The site on this histidine kinase from Luteimonas chenhongjianii posed a mixed chemical problem: its helical surface set small and branched hydrophobic side chains among acids and arginines. An antibody Fv had to cover the nonpolar patches while accommodating charges of both signs. All structures and binding effects described here were computed, and none was checked by experiment.

Target sequence: MDTQEREWMHDLRNAANAVGISVTLGRRLVADGDHVRALEALDRAEVALVRIRDLLRGSAHRPAEPPRE

Starting Fv: VH: EVQLVESGGGLVQPGGSLRLSCAASGFTYRLLDIHWVRQAPGKGLEWVAGINERYATKYYADSVKGRFTISADTSKNTAYLQMNSLRAEDTAVYYCAREILTYVPGFHYWGQGTLVTVSS VL: DIQMTQSPSSLSASVGDRVTITCRASQDIIYLLAWYQQKPGKAPKLLISWASNLQSGVPSRFSGSGSGTDFTLTISSLQPEDFATYYCQQLYGSSYTFGQGTKVEIK

The predicted pose of the binder on its target:
């Protein structure tokens, strides 16, 4: 109905989908013995989870990326 | 405004070296994943190298392994491609590219490219 | 490196035609595949991520499908502005290899 609610739901679904594929990729990379790339995949999952948390709070004003500093 | 700007292209002799730069601006988060993609005249896209700054991991196409080195300086929001032992087949437009966010696959952001010509 | 093979290399079609481009990966990439459009003299434009996820601002006549090793980009009703070269890219491996490209020419 509301354009903001439709965009909010779209962003939430995209972040949830990203968690799913990132975990799937991570599990396959562990099975293949590529532990470095598995960590990178789990990092992508964590970024998507932070985005979900922010969307549920209604405070999504910047990209959901973990701090590096 | 989100921008990627490549620089450092030019004419170089076979066996020579060249360093490309990719300056990023307008992004609200640090430079984490930067990739280089090249396109030889009249040819298709070829992924060349990528860097994940968080884990300090670097990845290369087989065609450039041992000759090219990708790096980044997060304090300058800039990535680099050091190209050594250049060959005629390295002649191409070199793009830098980036994903929107680290979890949405695909390169949404592209520079305009910088031309590298390897010729006598 | 994972090889990506596109088919056909080129095609000619009329405005309004349905166009299908295929991409085959040399190993299972789940659905970590992107499609790009490139017009002469310009950088590529991302059309689809996740094999089937249409990017914002991309016309709905574009669609993608597939998983595993076989993927398809479809343009349901070709428009004059769709004259371009299309590339698939896998993002599963450590190298993010592209297909060779498919040139679509308007007849």
């Amino acid at each position: 109905m509301d354009t903001q609610e439709r965009e909010w739901m779209h962003d939430l679904r995209n972040a949830a989908n990203a968690v799913g594929i990132s975990v799937t990729l991570g599990r396959r990379l562990v099975a293949d013995g590529d532990h470095v790339r598995a960590l990178e995949a789990l990092d992508r999952a964590e970024v998507a989870l932070v985005r979900i948390r922010d969307l549920l709070r209604g405070s999504a004003h910047r990209p959901a990326e973990p701090p590096r500093e | 405004e989100v921008q990627l700007v490549e620089s450092g292209g030019g004419l170089v002799q076979p066996g020579g070296s060249l360093r490309l730069s990719c300056a990023a601006s307008g992004f609200t988060y640090r430079l984490l994943d930067i990739h280089w993609v090249r396109q030889a005249p009249g040819k298709g896209l070829e992924w060349v190298a990528g860097i994940n700054e968080r884990y300090a991991t670097k990845y290369y196409a087989d065609s450039v392994k041992g000759r090219f080195t990708i790096s980044a300086d997060t304090s300058k929001n800039t990535a680099y491609l050091q190209m050594n032992s250049l060959r005629a087949e390295d002649t191409a437009v070199y793009y830098c590219a980036r994903e929107i966010l680290t979890y949405v696959p695909g390169f949404h952001y592209w520079g305009q490219g910088t031309l590298v010509t390897v010729s006598s | 490196d994972i090889q990506m093979t596109q088919s056909p290399s080129s095609l000619s079609a009329s405005v309004g035609d349905r166009v299908t481009i295929t991409c085959r990966a040399s190993q299972d990439i789940i659905y970590l595949l992107a499609w790009y459009q490139q017009k002469p003299g310009k950088a590529p434009k991302l059309l689809i991520s996740w094999a089937s996820n249409l990017q914002s601002g991309v016309p709905s006549r574009f669609s993608g499908s597939g998983s595993g090793t076989d993927f398809t980009l479809t343009i349901s009703s070709l428009q004059p502005e769709d004259f371009a070269t299309y590339y698939c890219q896998q993002l599963y491996g450590s190298s993010y290899t592209f297909g060779q490209g498919t040139k679509v020419e308007i007849k």

Numbering ran sequentially along each chain, without an antibody scheme. Binder residues are marked heavy or light, and the starting design was the first reference.

Trial 1 changed heavy Y to N at position 29, L to M at 101 and Y to L at 103. Only heavy Y103 had steady contacts, with target A15, A18, R44, V47, A48 and R51. Predicted binding stayed about level. In a shifted pose, heavy L103 only grazed the target, while heavy M101 packed against target D43, R44 and V47, possibly making up for the lost ring.

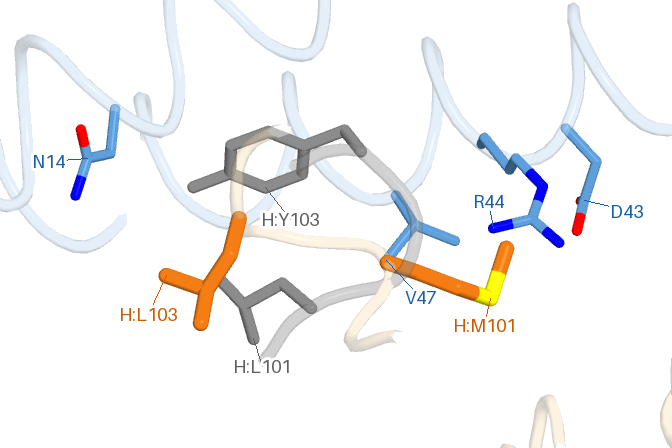
Heavy Y103L and L101M with target N14, D43, R44 and V47 (old side chains gray, new ones orange, target residues blue). Dashes in these pictures mark polar contacts in a single prediction; the text follows the consensus of the predictions, so the two can differ.

Trial 2 changed heavy T to L at position 28, E to F at 99 and L to F at 101, and light D to E at 28. Heavy E99 had formed a salt bridge with target R44, and light D28 with target R28; the others lacked steady contacts. The modelled interface was essentially no better or worse. The pose moved, both phenylalanines met target R44, and light E28 kept its bridge. Heavy D33 took over the pairing with target R44, which may have offset the lost acid.

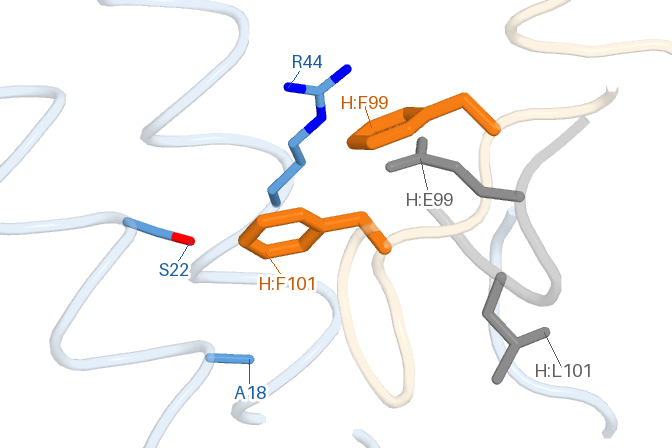
Heavy L101F and E99F with target A18, S22 and R44.

Trial 3 changed heavy Y to F at position 29, L to I at 32 and E to N at 53, all without steady contacts, and light G to S at 93, whose backbone hydrogen-bonded to target R37. The variant performed much like the reference in silico. Light S93 preserved that bond, which probably needed little from the side chain.

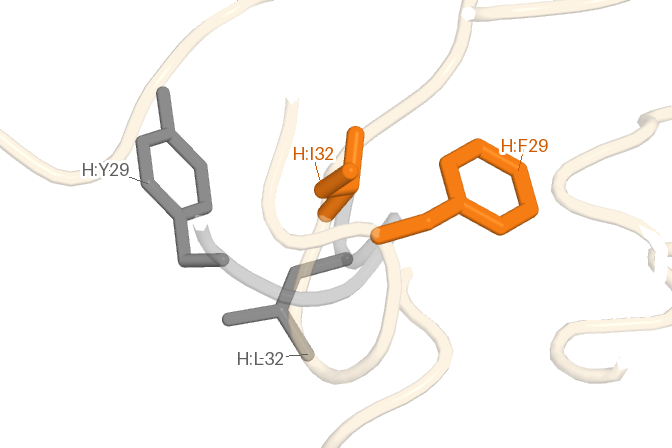
Heavy Y29F and L32I, with no target residue close enough to draw.

Trial 4 changed heavy T to Q at position 28, N to D at 52 and L to T at 101, and light Y to W at 92. Of these, heavy N52 had touched target E40, and light Y92 had packed against target L25 and bonded to R37 through its backbone. The edits were predicted to weaken binding greatly. No reliable pose emerged; an acid beside target E40 and a bulkier ring beside L25 were both plausible causes.

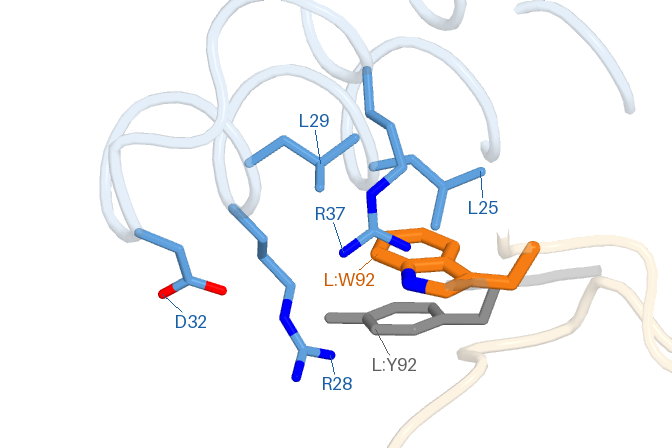
Light Y92W with target L25, R28, L29, D32 and R37.

Trial 5 changed heavy L to I at position 32, Y to D at 55 and V to A at 104, and light Y to F at 92. Heavy Y55 had rested on target L39 and E40, heavy V104 had brushed R44, and light Y92 had met L25 and R37. The modelled interface deteriorated sharply. The binder could not be placed with confidence. Repulsion between heavy D55 and target E40 was one possibility, though no edit was isolated.

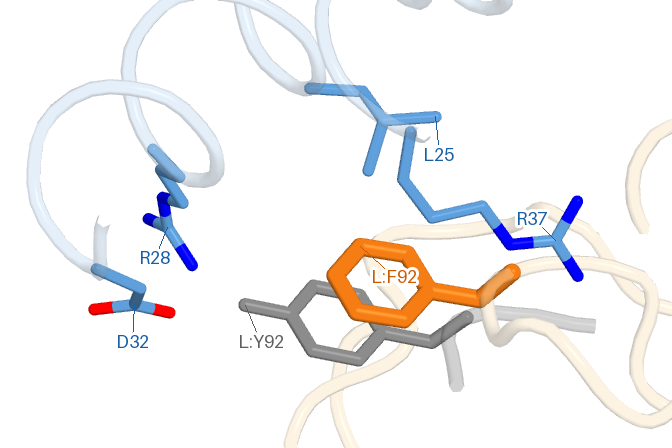
Light Y92F with target L25, R28, D32 and R37.

Trial 6 changed only heavy T to S at position 102, whose backbone hydrogen-bonded to target R44. The variant outperformed the reference in silico and replaced it. Serine kept the same bond, so the contacts did not explain the benefit of dropping a methyl group.

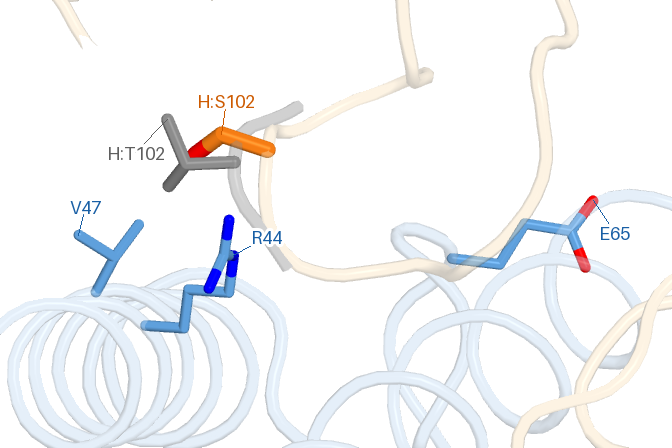
Heavy T102S with target R44, V47 and E65.

Trial 7 changed heavy R to W at position 54 and Y to N at 103, and light Y to P at 92 and G to I at 93. Heavy R54 had paired with target D43, heavy Y103 had covered the patch around V47, light Y92 had engaged L25 and R28, and both light residues had bonded to R37. This variant was expected to be a much weaker binder. It yielded no dependable pose, perhaps because a charge pair and aromatic packing vanished together while proline constrained the light loop.

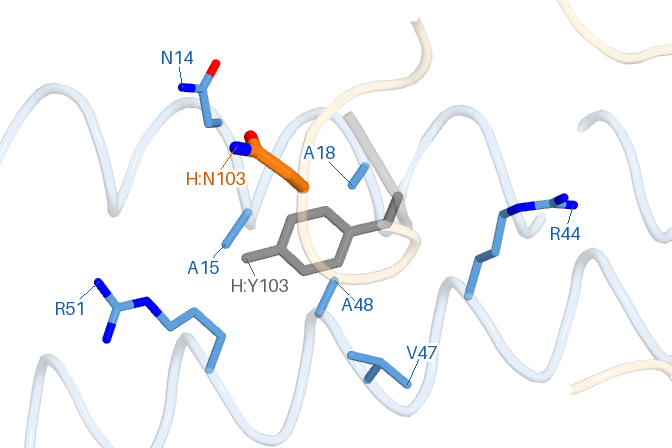
Heavy Y103N laid onto the earlier pose, with target N14, A15, A18, R44, V47, A48 and R51.

Trial 8 changed heavy T to H at position 57, and light L to V at 32, G to L at 93 and S to W at 94. Heavy T57 had contacted target V36 and hydrogen-bonded to E40, light L32 had touched I21, and light G93 and S94 had met R37. The modelled interaction got weaker. The pose shifted, light L93 lost its contact, and heavy Y59 left target R37 and E40 as heavy D33 drew close to that acid. The bulkier side chains may have displaced the binder.

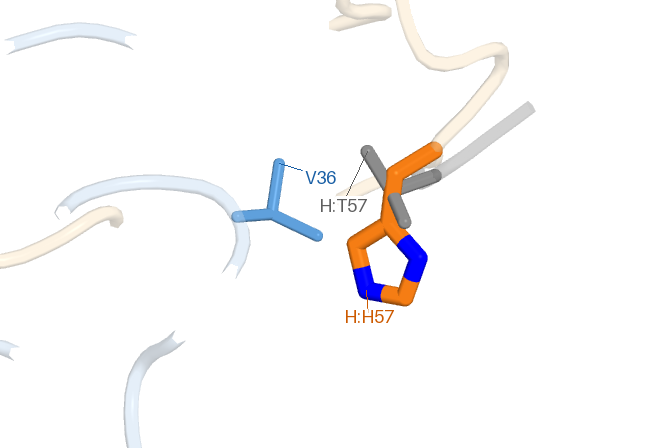
Heavy T57H with target V36.

Trial 9 changed only heavy Y to L at position 59, which had packed against target R37 and E40 and hydrogen-bonded to E40. Predicted binding weakened severely. Leucine made no steady contact, and heavy N52 and T57 lost packing too. Tyrosine's long ring and hydroxyl apparently anchored this region in a way that a shorter, nonpolar side chain could not.

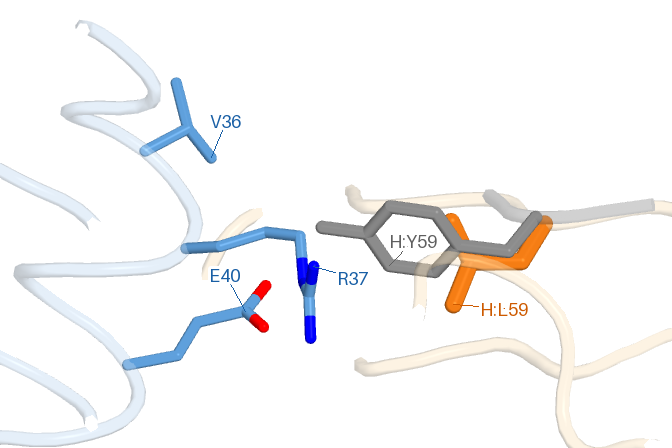
Heavy Y59L with target V36, R37 and E40.

Trial 10 changed heavy T to V at position 57 and Y to D at 103, and light Y to A at 31 and L to V at 32. Heavy T57 had met target V36 and E40, heavy Y103 the patch around V47, and both light residues I21. The modelled interface improved greatly, and this became the reference. Heavy V57 and light A31 stayed on target V36 and I21, while heavy D103 and light V32 made only glancing contact. Heavy N52 and Y55 gained hydrogen bonds to target E40 and D43, respectively. Smaller side chains may have let the binder settle into its new pose, but no single edit could be credited.

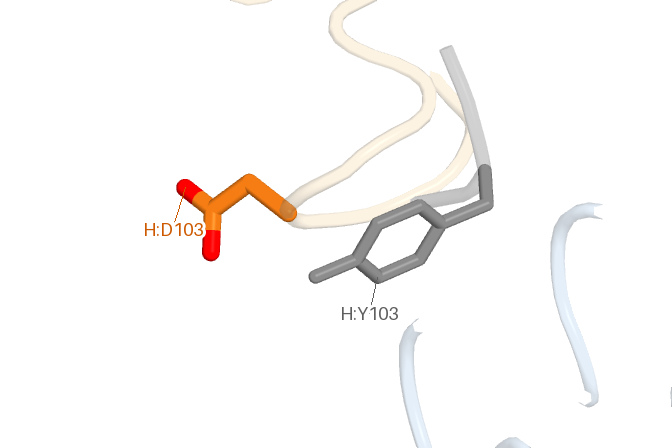
Heavy Y103D, with no target residue close enough to draw.

Trial 11 changed only heavy R to K at position 54, the salt-bridge partner of target D43. Expected binding hardly moved, and the reference stayed. Lysine retained the bridge, suggesting that either positive side chain could serve.

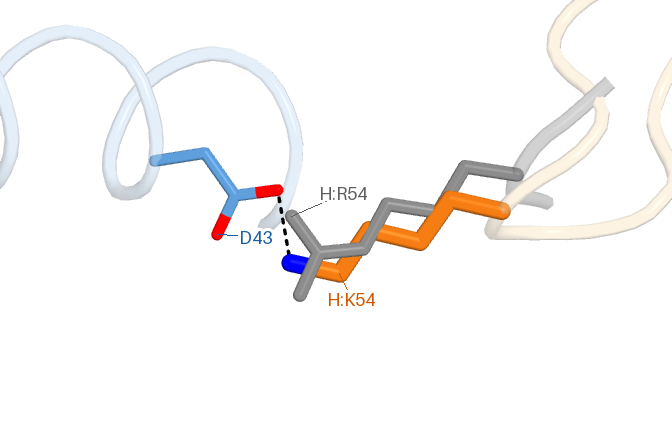
Heavy R54K with target D43.

Trial 12 changed heavy L to N at position 31, Y to R at 55 and K to T at 58. Only heavy Y55 had steady contacts, spanning target V36, L39, E40 and D43. The edits were predicted to strengthen binding, and all were carried forward. Heavy R55 packed against target L39 and formed a salt bridge with D43. Added positive charge at this acidic patch was the likeliest explanation, although the accompanying edits may have contributed.

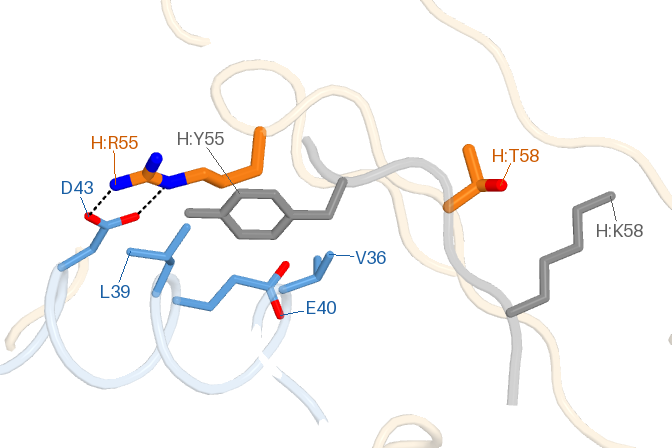
Heavy Y55R and K58T with target V36, L39, E40 and D43.

Trial 13 changed only heavy R to G at position 55, which had engaged target L39 and D43. The variant underperformed badly in silico. No credible pose remained, probably because glycine removed both charge and packing, and it may also have loosened the loop.

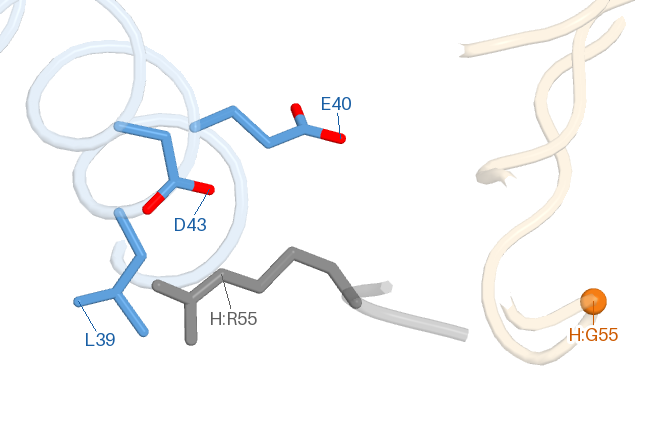
Heavy R55G laid onto the earlier pose, with target L39, E40 and D43.

Trial 14 changed heavy Y to L at positions 29 and 59, and Y to D at 109. Heavy Y29 had grazed target P66, heavy Y59 had held R37 and E40, and heavy Y109 had no steady partner. The modelled interaction got far weaker. The pose shifted and none of the new residues made steady contact. Given trial 9, losing heavy Y59 was the probable cause.

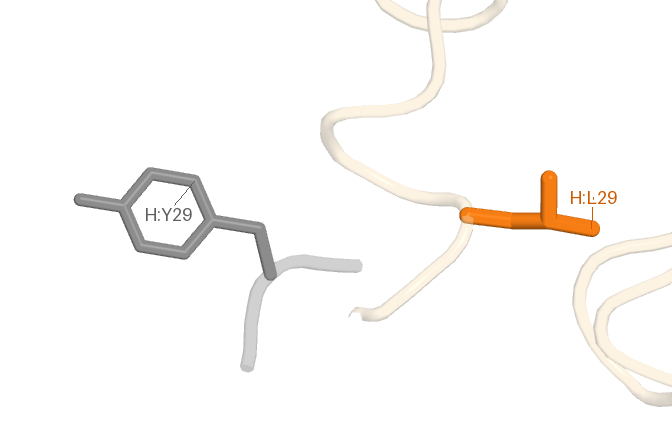
Heavy Y29L, with no target residue close enough to draw.

Trial 15 changed heavy L to F at position 32 and R to Y at 55, and light N to I at 53. Heavy L32 had no steady contact, heavy R55 had engaged target L39 and D43, and light N53 had hydrogen-bonded to N17 and the backbone of N14. A much weaker binder was expected from these edits. In the altered pose, heavy Y55 packed against target E40 and D43 without a salt bridge, and light I53 touched N17 without hydrogen bonding. Either polar loss could have mattered.

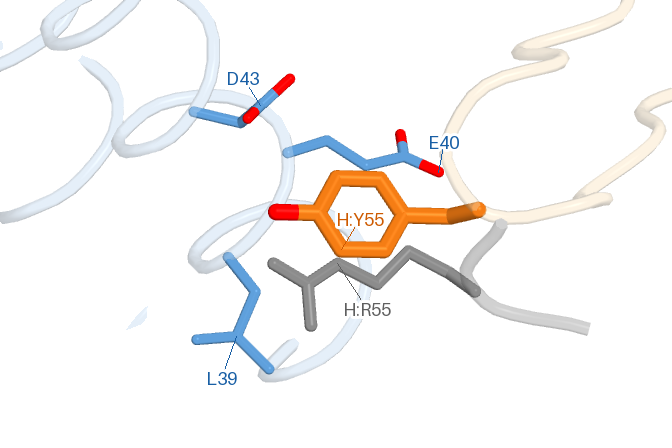
Heavy R55Y with target L39, E40 and D43.

The best design was that of trial 12, which included the edits from trials 6 and 10 and far outperformed the start in silico.

Final Fv: VH: EVQLVESGGGLVQPGGSLRLSCAASGFTYRNLDIHWVRQAPGKGLEWVAGINERRAVTYYADSVKGRFTISADTSKNTAYLQMNSLRAEDTAVYYCAREILSDVPGFHYWGQGTLVTVSS VL: DIQMTQSPSSLSASVGDRVTITCRASQDIIAVLAWYQQKPGKAPKLLISWASNLQSGVPSRFSGSGSGTDFTLTISSLQPEDFATYYCQQLYGSSYTFGQGTKVEIK

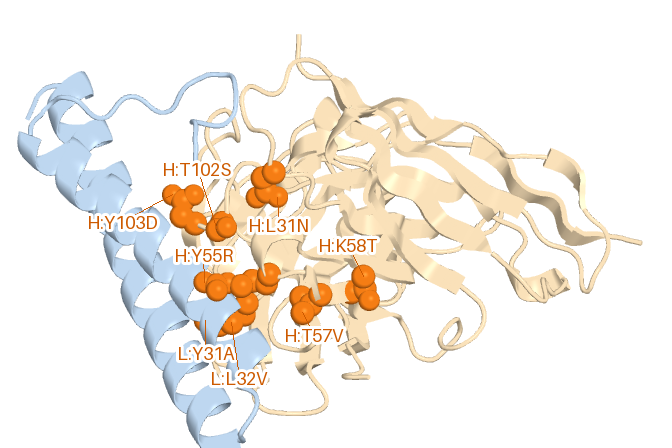
The final complex, with the target pale blue, the binder pale orange and side chains that differ from the start as orange spheres.

Overall, the predictions favored positive and hydrogen-bonding side chains at the target's acidic patch: tyrosine at heavy 59 and asparagine at heavy 52 for E40, and arginine at heavy 55 with arginine or lysine at heavy 54 for D43. Serine was preferred to threonine at heavy 102. In the confidently modelled final interface, heavy E99, heavy D103 and light D28 paired with target R44, R62 and R28, respectively. Heavy V57 and L101 and light I30, A31, W50 and Y92 covered nonpolar patches, while light S52 and N53 bonded to target N17.

The predictions most clearly disfavored leucine at heavy 59 and glycine at heavy 55. On weaker evidence from combined edits, they also argued against acids at heavy 52 or 55, replacing light Y92 or N53, and large side chains at light 93 and 94.